# A nanobody against a DUF1795 domain protein

The target is a DUF1795 domain-containing protein from Acidobacteriota: MLRSFLVASIVLSSLSLGLPAQDNGRVFKDPHGAYMLVLRDRWEPVTYKDGAGHTVVDIIYENRERGLLRIRKRHVDREMTPEEFARRMQETSFQFRPGFTRGSLEPFNRGPYPGALLTFDFTYGGRPKTARYYYLKVDPHTFYVLQFEGNPQVLRTMRNRTDLMAQSFRVLG

The starting binder is a 114-residue nanobody: QVQLVETGGGLVQPGGSLRLSCTASGFISSSDLMTWYRQAPGKQRELVAVIGSSPSDANYTDSVRGRFTISRDNTKNMVYLQMNSLKPEDTAVYYCNVFPKNSWGQGTQVTVSS

Here is the predicted structure of the unmutated complex.
Amino acid sequence: MLRSFLVASIVLSSLSLGLPAQDNGRVFKDPHGAYMLVLRDRWEPVTYKDGAGHTVVDIIYENRERGLLRIRKRHVDREMTPEEFARRMQETSFQFRPGFTRGSLEPFNRGPYPGALLTFDFTYGGRPKTARYYYLKVDPHTFYVLQFEGNPQVLRTMRNRTDLMAQSFRVLG
Amino acid sequence: QVQLVETGGGLVQPGGSLRLSCTASGFISSSDLMTWYRQAPGKQRELVAVIGSSPSDANYTDSVRGRFTISRDNTKNMVYLQMNSLKPEDTAVYYCNVFPKNSWGQGTQVTVSS
Repeated sequence: MLRSFLVASIVLSSLSLGLPAQDNGRVFKDPHGAYMLVLRDRWEPVTYKDGAGHTVVDIIYENRERGLLRIRKRHVDREMTPEEFARRMQETSFQFRPGFTRGSLEPFNRGPYPGALLTFDFTYGGRPKTARYYYLKVDPHTFYVLQFEGNPQVLRTMRNRTDLMAQSFRVLG
Repeated sequence: QVQLVETGGGLVQPGGSLRLSCTASGFISSSDLMTWYRQAPGKQRELVAVIGSSPSDANYTDSVRGRFTISRDNTKNMVYLQMNSLKPEDTAVYYCNVFPKNSWGQGTQVTVSS
């Protein structure tokens, strides 16, 4: 009856048997109930109260200097595409950051929402940083922006992980 | 819905000054950016200045830094652009904008000419 399971054990002689314990993802739900996503690798939520007593979430890869994800909700009165919204944010804000270096802007359509992926580099506290921002249009007037920032070498090596996390994003409601 | 009206444009000589005003009607939050853009004939619209919730949040395109000052009066729902040491290259229609709400005014003409 269990003969098939005996054969499976030989396939896992490398670290294959460890694969069930590898990154299967962990569901994270917004404490305010607005969204969920599946966290990958060593991305872990840290929830705390800010100075005004509001619950905030930082999603951290090891430490904030190496990787930080913050999720922002943005409202628009007049509909625009994810690419246009990202471009306007870069034009009005990001280009003025110290050490700003333009990266790429491209479509991101791997999840259920039309999206755009904006990348750029900047410096913070004299240290190089990479930004990778996913602009997700969840309805005609609402964007969620998944703002990944961190050490350039760390962010560069985990593009597939951040794409999977952004792809998994869902509004709850 | 936010409606914006620009005023204060006109004809000035090089080296002169003008003050543009933008009156906003409707709701503007502290997280909204108030901006001035300009567009000269045959050119693309370009950012001139932007201001957030406080005076220290002001930023300027390089060609106007040190000559132009953006300011904001939240109690009157107004934004201003003080333009000093005007040059012929500053000749354009100047537009006020609220972002990310993405509201625009109809513009005011500034002409710098001898």

## The site

The site combines a helical face of the target, including Phe85, Arg88, Met89, Glu91, Thr92 and Phe96, with a loop running from Val76 to Met80. The nanobody's CDR3 reaches both, while its framework residues Tyr37 and Leu47 rest on the helical face.

Residues are numbered sequentially along each chain, not by an antibody scheme, and all mutations are in the binder. Every structure and binding effect described here is computed, not measured.

## CDR3 and the helical face

The first step, V50N/N97Y/K101N, is predicted to underperform the starting design by a wide margin. Originally, binder Val50 grazes target Thr92 and Phe96, Asn97 hydrogen-bonds to target Arg88, and Lys101 pairs backbone to backbone with target Asp77. The variant has no reliable placement, so the loss cannot be traced to one mutation.

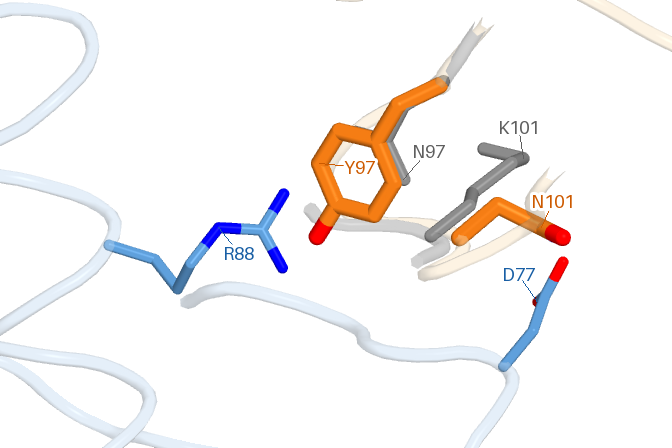
K101N and N97Y are overlaid on the earlier pose near target Asp77 and Arg88, with old side chains gray, new ones orange and target residues blue. Here and below, any dashes link polar atoms that lie close in one sampled model; the description keeps to bonds found in a majority of the models.

What L33Y/N97Y/F99Y does to predicted binding is weaken it. Binder Phe99 had nestled among target Met80, Phe85, Arg88 and Met89. Now the nanobody sits differently: Tyr99 meets target Phe122, Tyr124 and Glu149, Tyr33 hydrogen-bonds to target Thr123, and Tyr97 has no bond to Arg88. An added hydroxyl may suit the original, largely nonpolar pocket poorly, though three tyrosines arrive together.

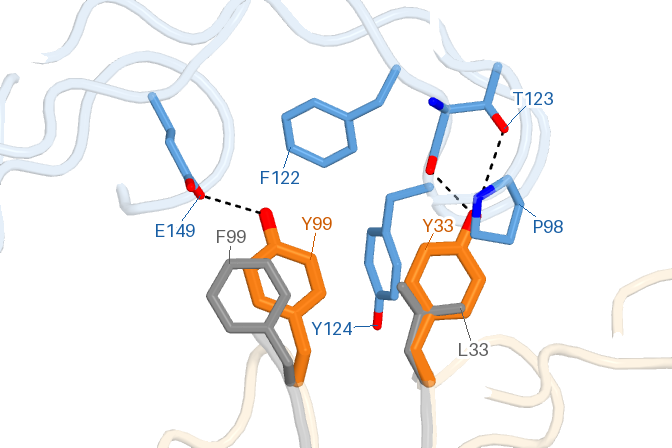
F99Y and L33Y are shown in the new pose, old binder overlaid, near target Pro98, Phe122, Thr123, Tyr124 and Glu149.

Think of N59Q/P100G as a large downgrade to predicted binding. In the starting design, Asn59 of CDR2 rests on target Phe96, and Pro100 on target Phe85. No dependable pose remains. Glycine removes both proline's packing surface and its backbone restraint, which may loosen CDR3.

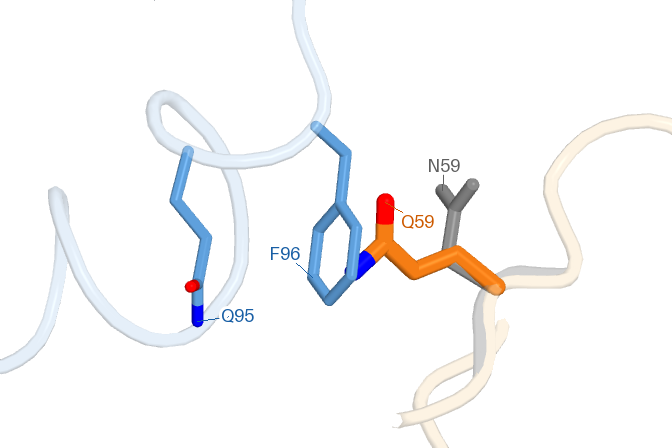
N59Q is overlaid on the earlier pose near target Gln95 and Phe96.

On this prediction, L33Y/N97Y/N102Q would make binding much weaker. Binder Asn97 and Asn102 both hydrogen-bond to target Arg88, and Asn102 also lies against target Met80, while Leu33 only skims the helical face. All three side chains grow, possibly crowding the site, and the variant finds no settled position.

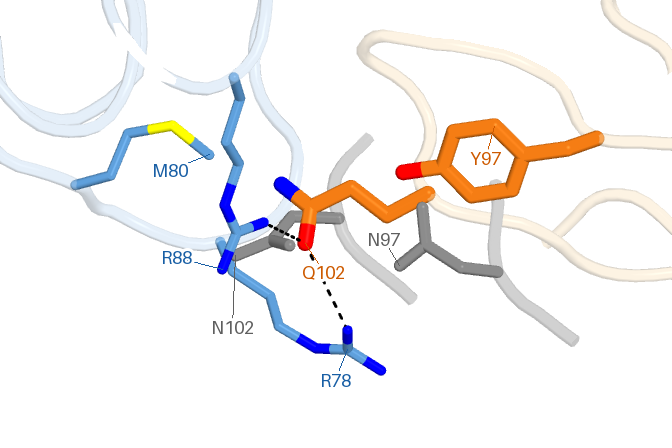
N102Q and N97Y are shown with target Arg78, Met80 and Arg88.

With N59M/N97D in place, the modelled binder plausibly binds far worse. Methionine might seem a good partner for target Phe96, and aspartate for target Arg88, the residues the two asparagines touched. Yet no convincing complex forms, and the earlier contacts do not explain why.

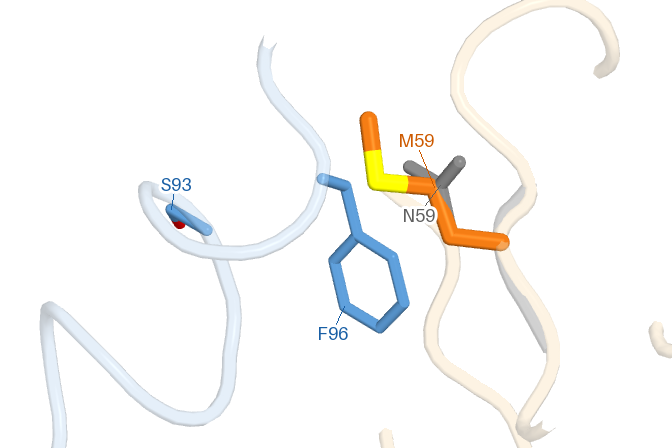
N59M is overlaid on the earlier pose near target Ser93 and Phe96.

## The target loop and its neighbors

The predicted binding outcome for N102D/S103N, compared with the starting design, is a gain. Binder Asp102 keeps the packing on target Met80, turns the hydrogen bond with target Arg88 into a salt bridge, and adds a hydrogen bond to target Arg78 involving the backbone. Ser103 had no steady partner, whereas Asn103 packs against target Asp77 and hydrogen-bonds to it.

Nearby, binder Lys101 extends its backbone pairing to target Arg78, and Pro100 reaches target Arg74. CDR3 seems more fully fastened along the loop, although neither mutation can be credited alone. Both are carried forward in the best design so far.

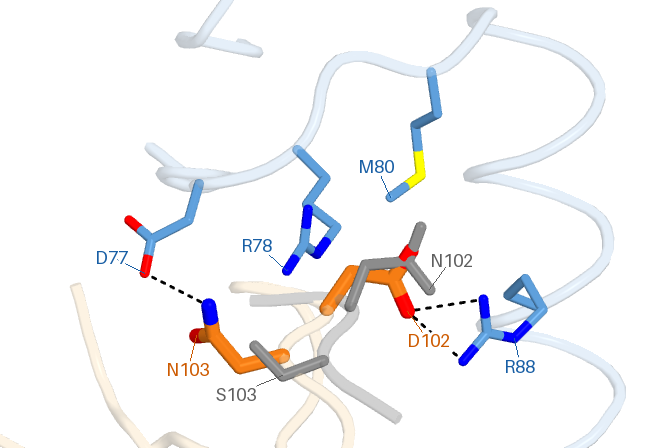
N102D and S103N are shown with target Asp77, Arg78, Met80 and Arg88.

F99W/K101P/D102G is predicted to fall far short of the best design so far, and it yields no trustworthy pose. Tryptophan may overfill the pocket that holds binder Phe99. Proline lacks the backbone NH that Lys101 can offer the target loop, and glycine has no side chain for target Met80 or Arg88.

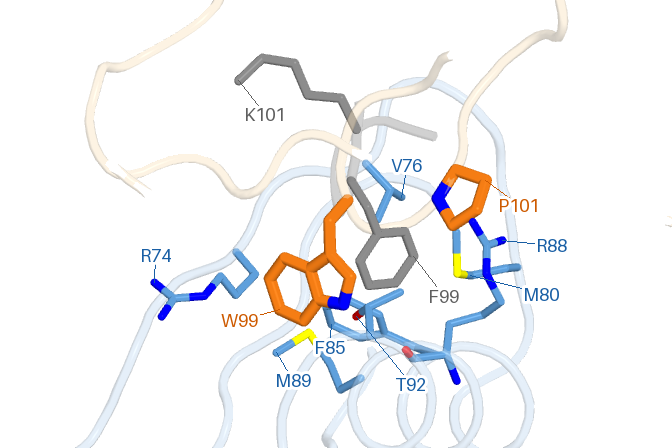
F99W and K101P are overlaid on the earlier pose near target Arg74, Val76, Met80, Phe85, Arg88 and Met89.

V50Y/K101Q sharply weakens predicted binding. Binder Val50 had been touching target Phe96, and Lys101 lay along target Asp77 and Arg78; the variant cannot be placed with confidence. Tyrosine may be too bulky here, and glutamine, though capable of backbone pairing, gives up a positive charge beside Asp77.

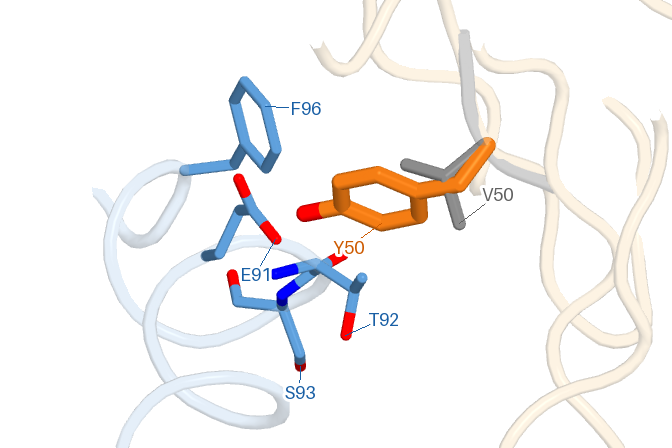
V50Y is overlaid on the earlier pose near target Glu91, Thr92, Ser93 and Phe96.

Think of L33Q/T35I/N97S as a downgrade to expected binding. In CDR1, Gln33 adds hydrogen bonds to target Thr92, where leucine only packed, and Ile35 remains as marginal as threonine was. Binder Ser97 lacks the hydrogen bond to target Arg88. The Pro100 contact with target Arg74 and the Lys101 pairing with target Arg78 also disappear. New hydrogen bonds in one place need not improve the whole interface.

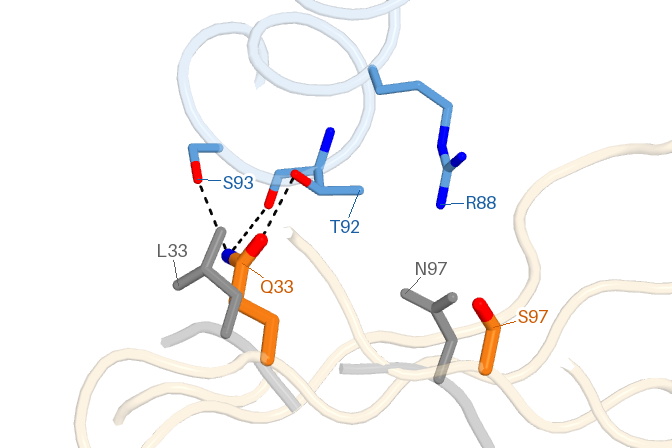
L33Q and N97S are shown with target Arg88, Thr92 and Ser93.

By this prediction, P100G/D102F would make binding far weaker. Binder Pro100 had packed on target Arg74 and Phe85, and Asp102 had formed the salt bridge to target Arg88. No clear pose emerges. Glycine probably relaxes CDR3, while phenylalanine cannot supply arginine with a comparable polar partner.

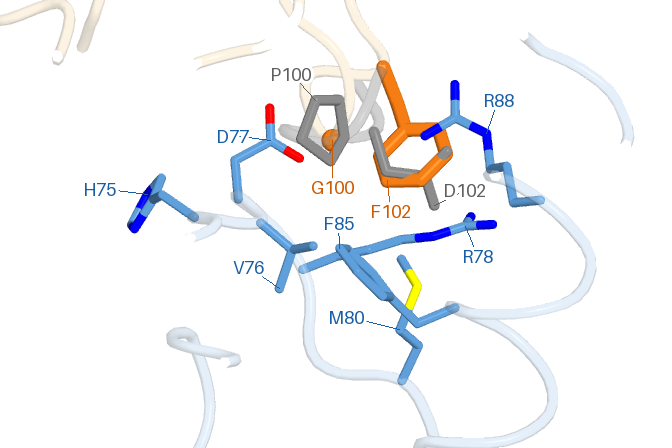
D102F and P100G are shown with target Asp77, Arg78, Met80, Phe85 and Arg88.

## The pocket around target Phe85

With F99I/N103F in place, the binder is expected to bind much worse, and its position becomes uncertain. Isoleucine is hydrophobic but lacks the flat ring that binder Phe99 sets among target Met80, Phe85, Arg88 and Met89. Phe103 also cannot reproduce asparagine's side-chain hydrogen bond to target Asp77.

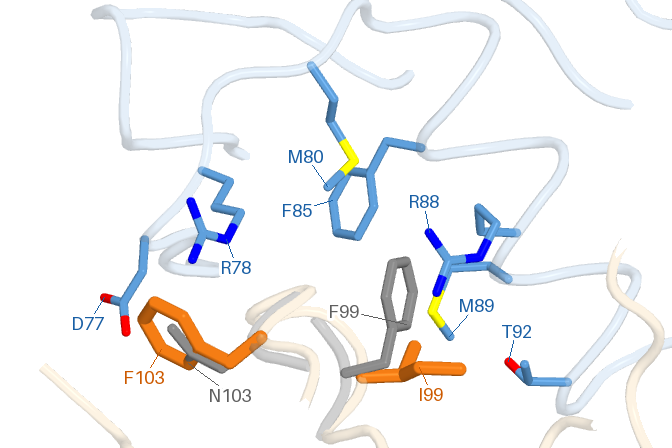
F99I and N103F are overlaid on the earlier pose near target Asp77, Met80, Phe85, Arg88 and Met89.

The computed outcome for F99L/N103S, against the best design so far, is a large loss. The complex no longer has a well-defined arrangement. Ser103 gives up the contact with target Asp77, but the starting design held its pose with that serine. Suspicion therefore falls more on binder Leu99, which may fill the pocket less well than phenylalanine.

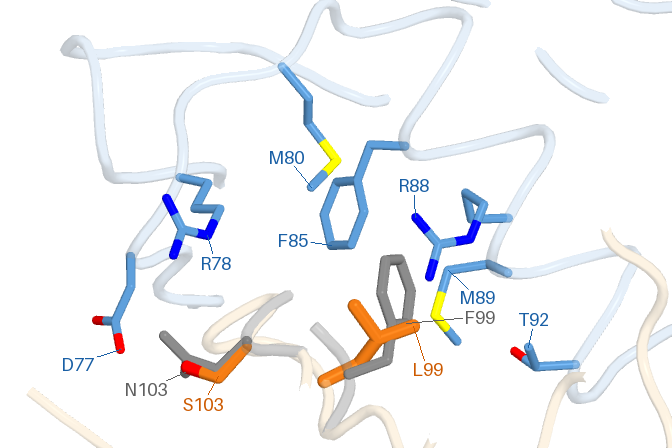
F99L and N103S are overlaid on the earlier pose near target Asp77, Met80, Phe85, Arg88 and Met89.

L33E/F99V/N103Y is predicted to underperform the best design so far badly, with no credible pose. Glutamate brings charge where binder Leu33 packed on target Thr92, and tyrosine adds bulk beside target Asp77. Valine, much smaller than Phe99, would probably leave the pocket partly empty.

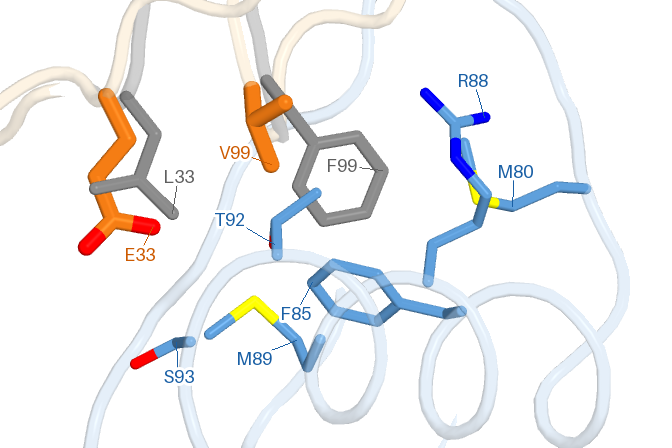
F99V and L33E are overlaid on the earlier pose near target Met80, Phe85, Arg88, Met89, Thr92 and Ser93.

What V50P/N59T/P100L does to modelled binding is weaken it greatly. It replaces both CDR2 residues touching target Phe96, along with the proline on target Arg74 and Phe85, and leaves the docking unresolved. Proline may distort the strand at binder position 50, while leucine would free the backbone at 100.

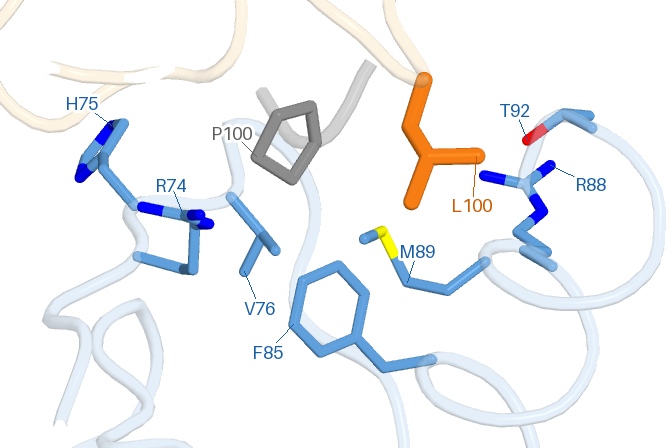
P100L is shown with target Arg74, His75, Val76, Phe85, Arg88 and Met89.

## Around target Arg88 and Thr92

Think of D57M/N97S/D102N as an upgrade to predicted binding. Binder position 102 returns to asparagine, trading the salt bridge with target Arg88 for a hydrogen bond. It also bonds to the backbone of target Arg78 and packs on Arg78 and Met80. Ser97 only brushes Arg88, but the framework's Trp104 now packs against that arginine, perhaps helped by the smaller neighbor.

Binder position 57 has no steady target contact before or after, so contacts cannot explain any part it plays. N97S also appeared in an earlier losing combination, so it cannot be credited alone. All three mutations are carried forward, alongside Asn103.

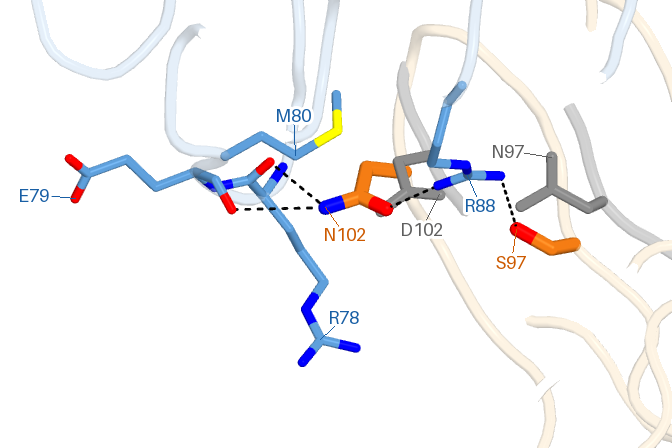
D102N and N97S are shown with target Arg78, Glu79, Met80 and Arg88.

On this prediction, V50T/K101H/N102W would make binding much weaker than in the new best design. The nanobody shifts to another pose. Its residue 50 leaves target Thr92 for Pro112, His101 has no lasting contact, and Trp102 merely grazes target Arg110, Gly111 and Gln167. Tryptophan may not fit where asparagine linked the target's loop and helix.

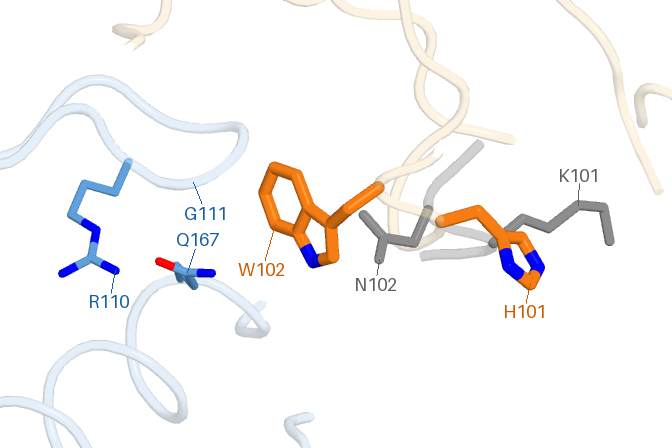
N102W and K101H are shown in the new pose, old binder overlaid, near target Arg110, Gly111 and Gln167.

With L33I/P100F/N103S in place, the modelled binder plausibly binds far worse. Binder Leu33 had lightly touched target Thr92 and Ser93, Pro100 packed on target Phe85, and Asn103 on target Asp77. No firm pose survives. Since the first swap is conservative and the third restores a starting residue, replacing proline is the likeliest cause.

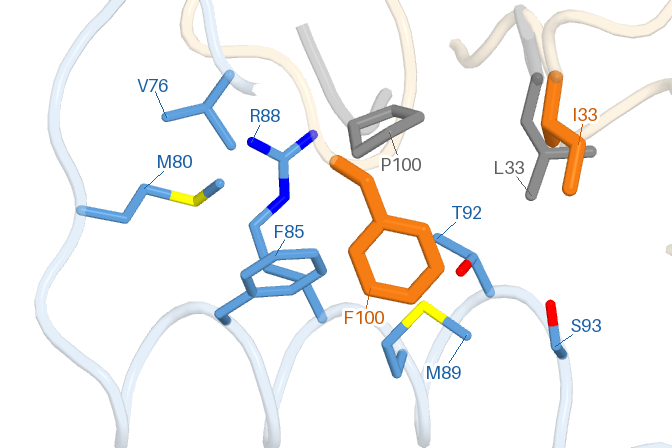
P100F and L33I are overlaid on the earlier pose near target Val76, Met80, Phe85, Arg88, Thr92 and Ser93.

## What the target asks of a binder

The best design overall differs from the start by D57M/N97S/S103N. It has a confidently modelled interface and is predicted to bind far better than the starting nanobody.

Its sequence is: QVQLVETGGGLVQPGGSLRLSCTASGFISSSDLMTWYRQAPGKQRELVAVIGSSPSMANYTDSVRGRFTISRDNTKNMVYLQMNSLKPEDTAVYYCSVFPKNNWGQGTQVTVSS

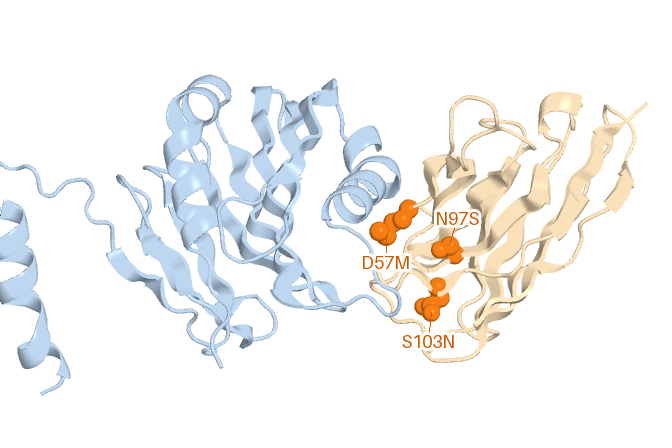
The whole final complex is shown with the target pale blue, the binder pale orange and side chains that differ from the start as orange spheres.

The predictions favor a CDR3 that spans the target's helix and loop, though mutations always came in groups and individual preferences remain inferences. Binder Phe99 supplies an aromatic ring to target Met80, Phe85, Arg88 and Met89. Pro100 adds a rigid contact with target Phe85, and Lys101 pairs its backbone with target Asp77 and Arg78. Every variant replacing any of these three fares worse.

At binder position 102, the predictions favor a short polar side chain, asparagine or aspartate, that reaches target Arg88 while packing on Met80; a charge is not required. They favor asparagine at 103 beside target Asp77, and accept serine at 97, with Trp104 covering Arg88. Along the helical face, the best design keeps Tyr37 hydrogen-bonded to target Glu91, with Leu47, Val50 and Asn59 covering target Thr92 and Phe96.

The predictions disfavor combinations that put bulky aromatics at binder positions 97, 102 or 103, reshape the side chain at 99, remove the proline at 100, or replace Val50 or Asn59.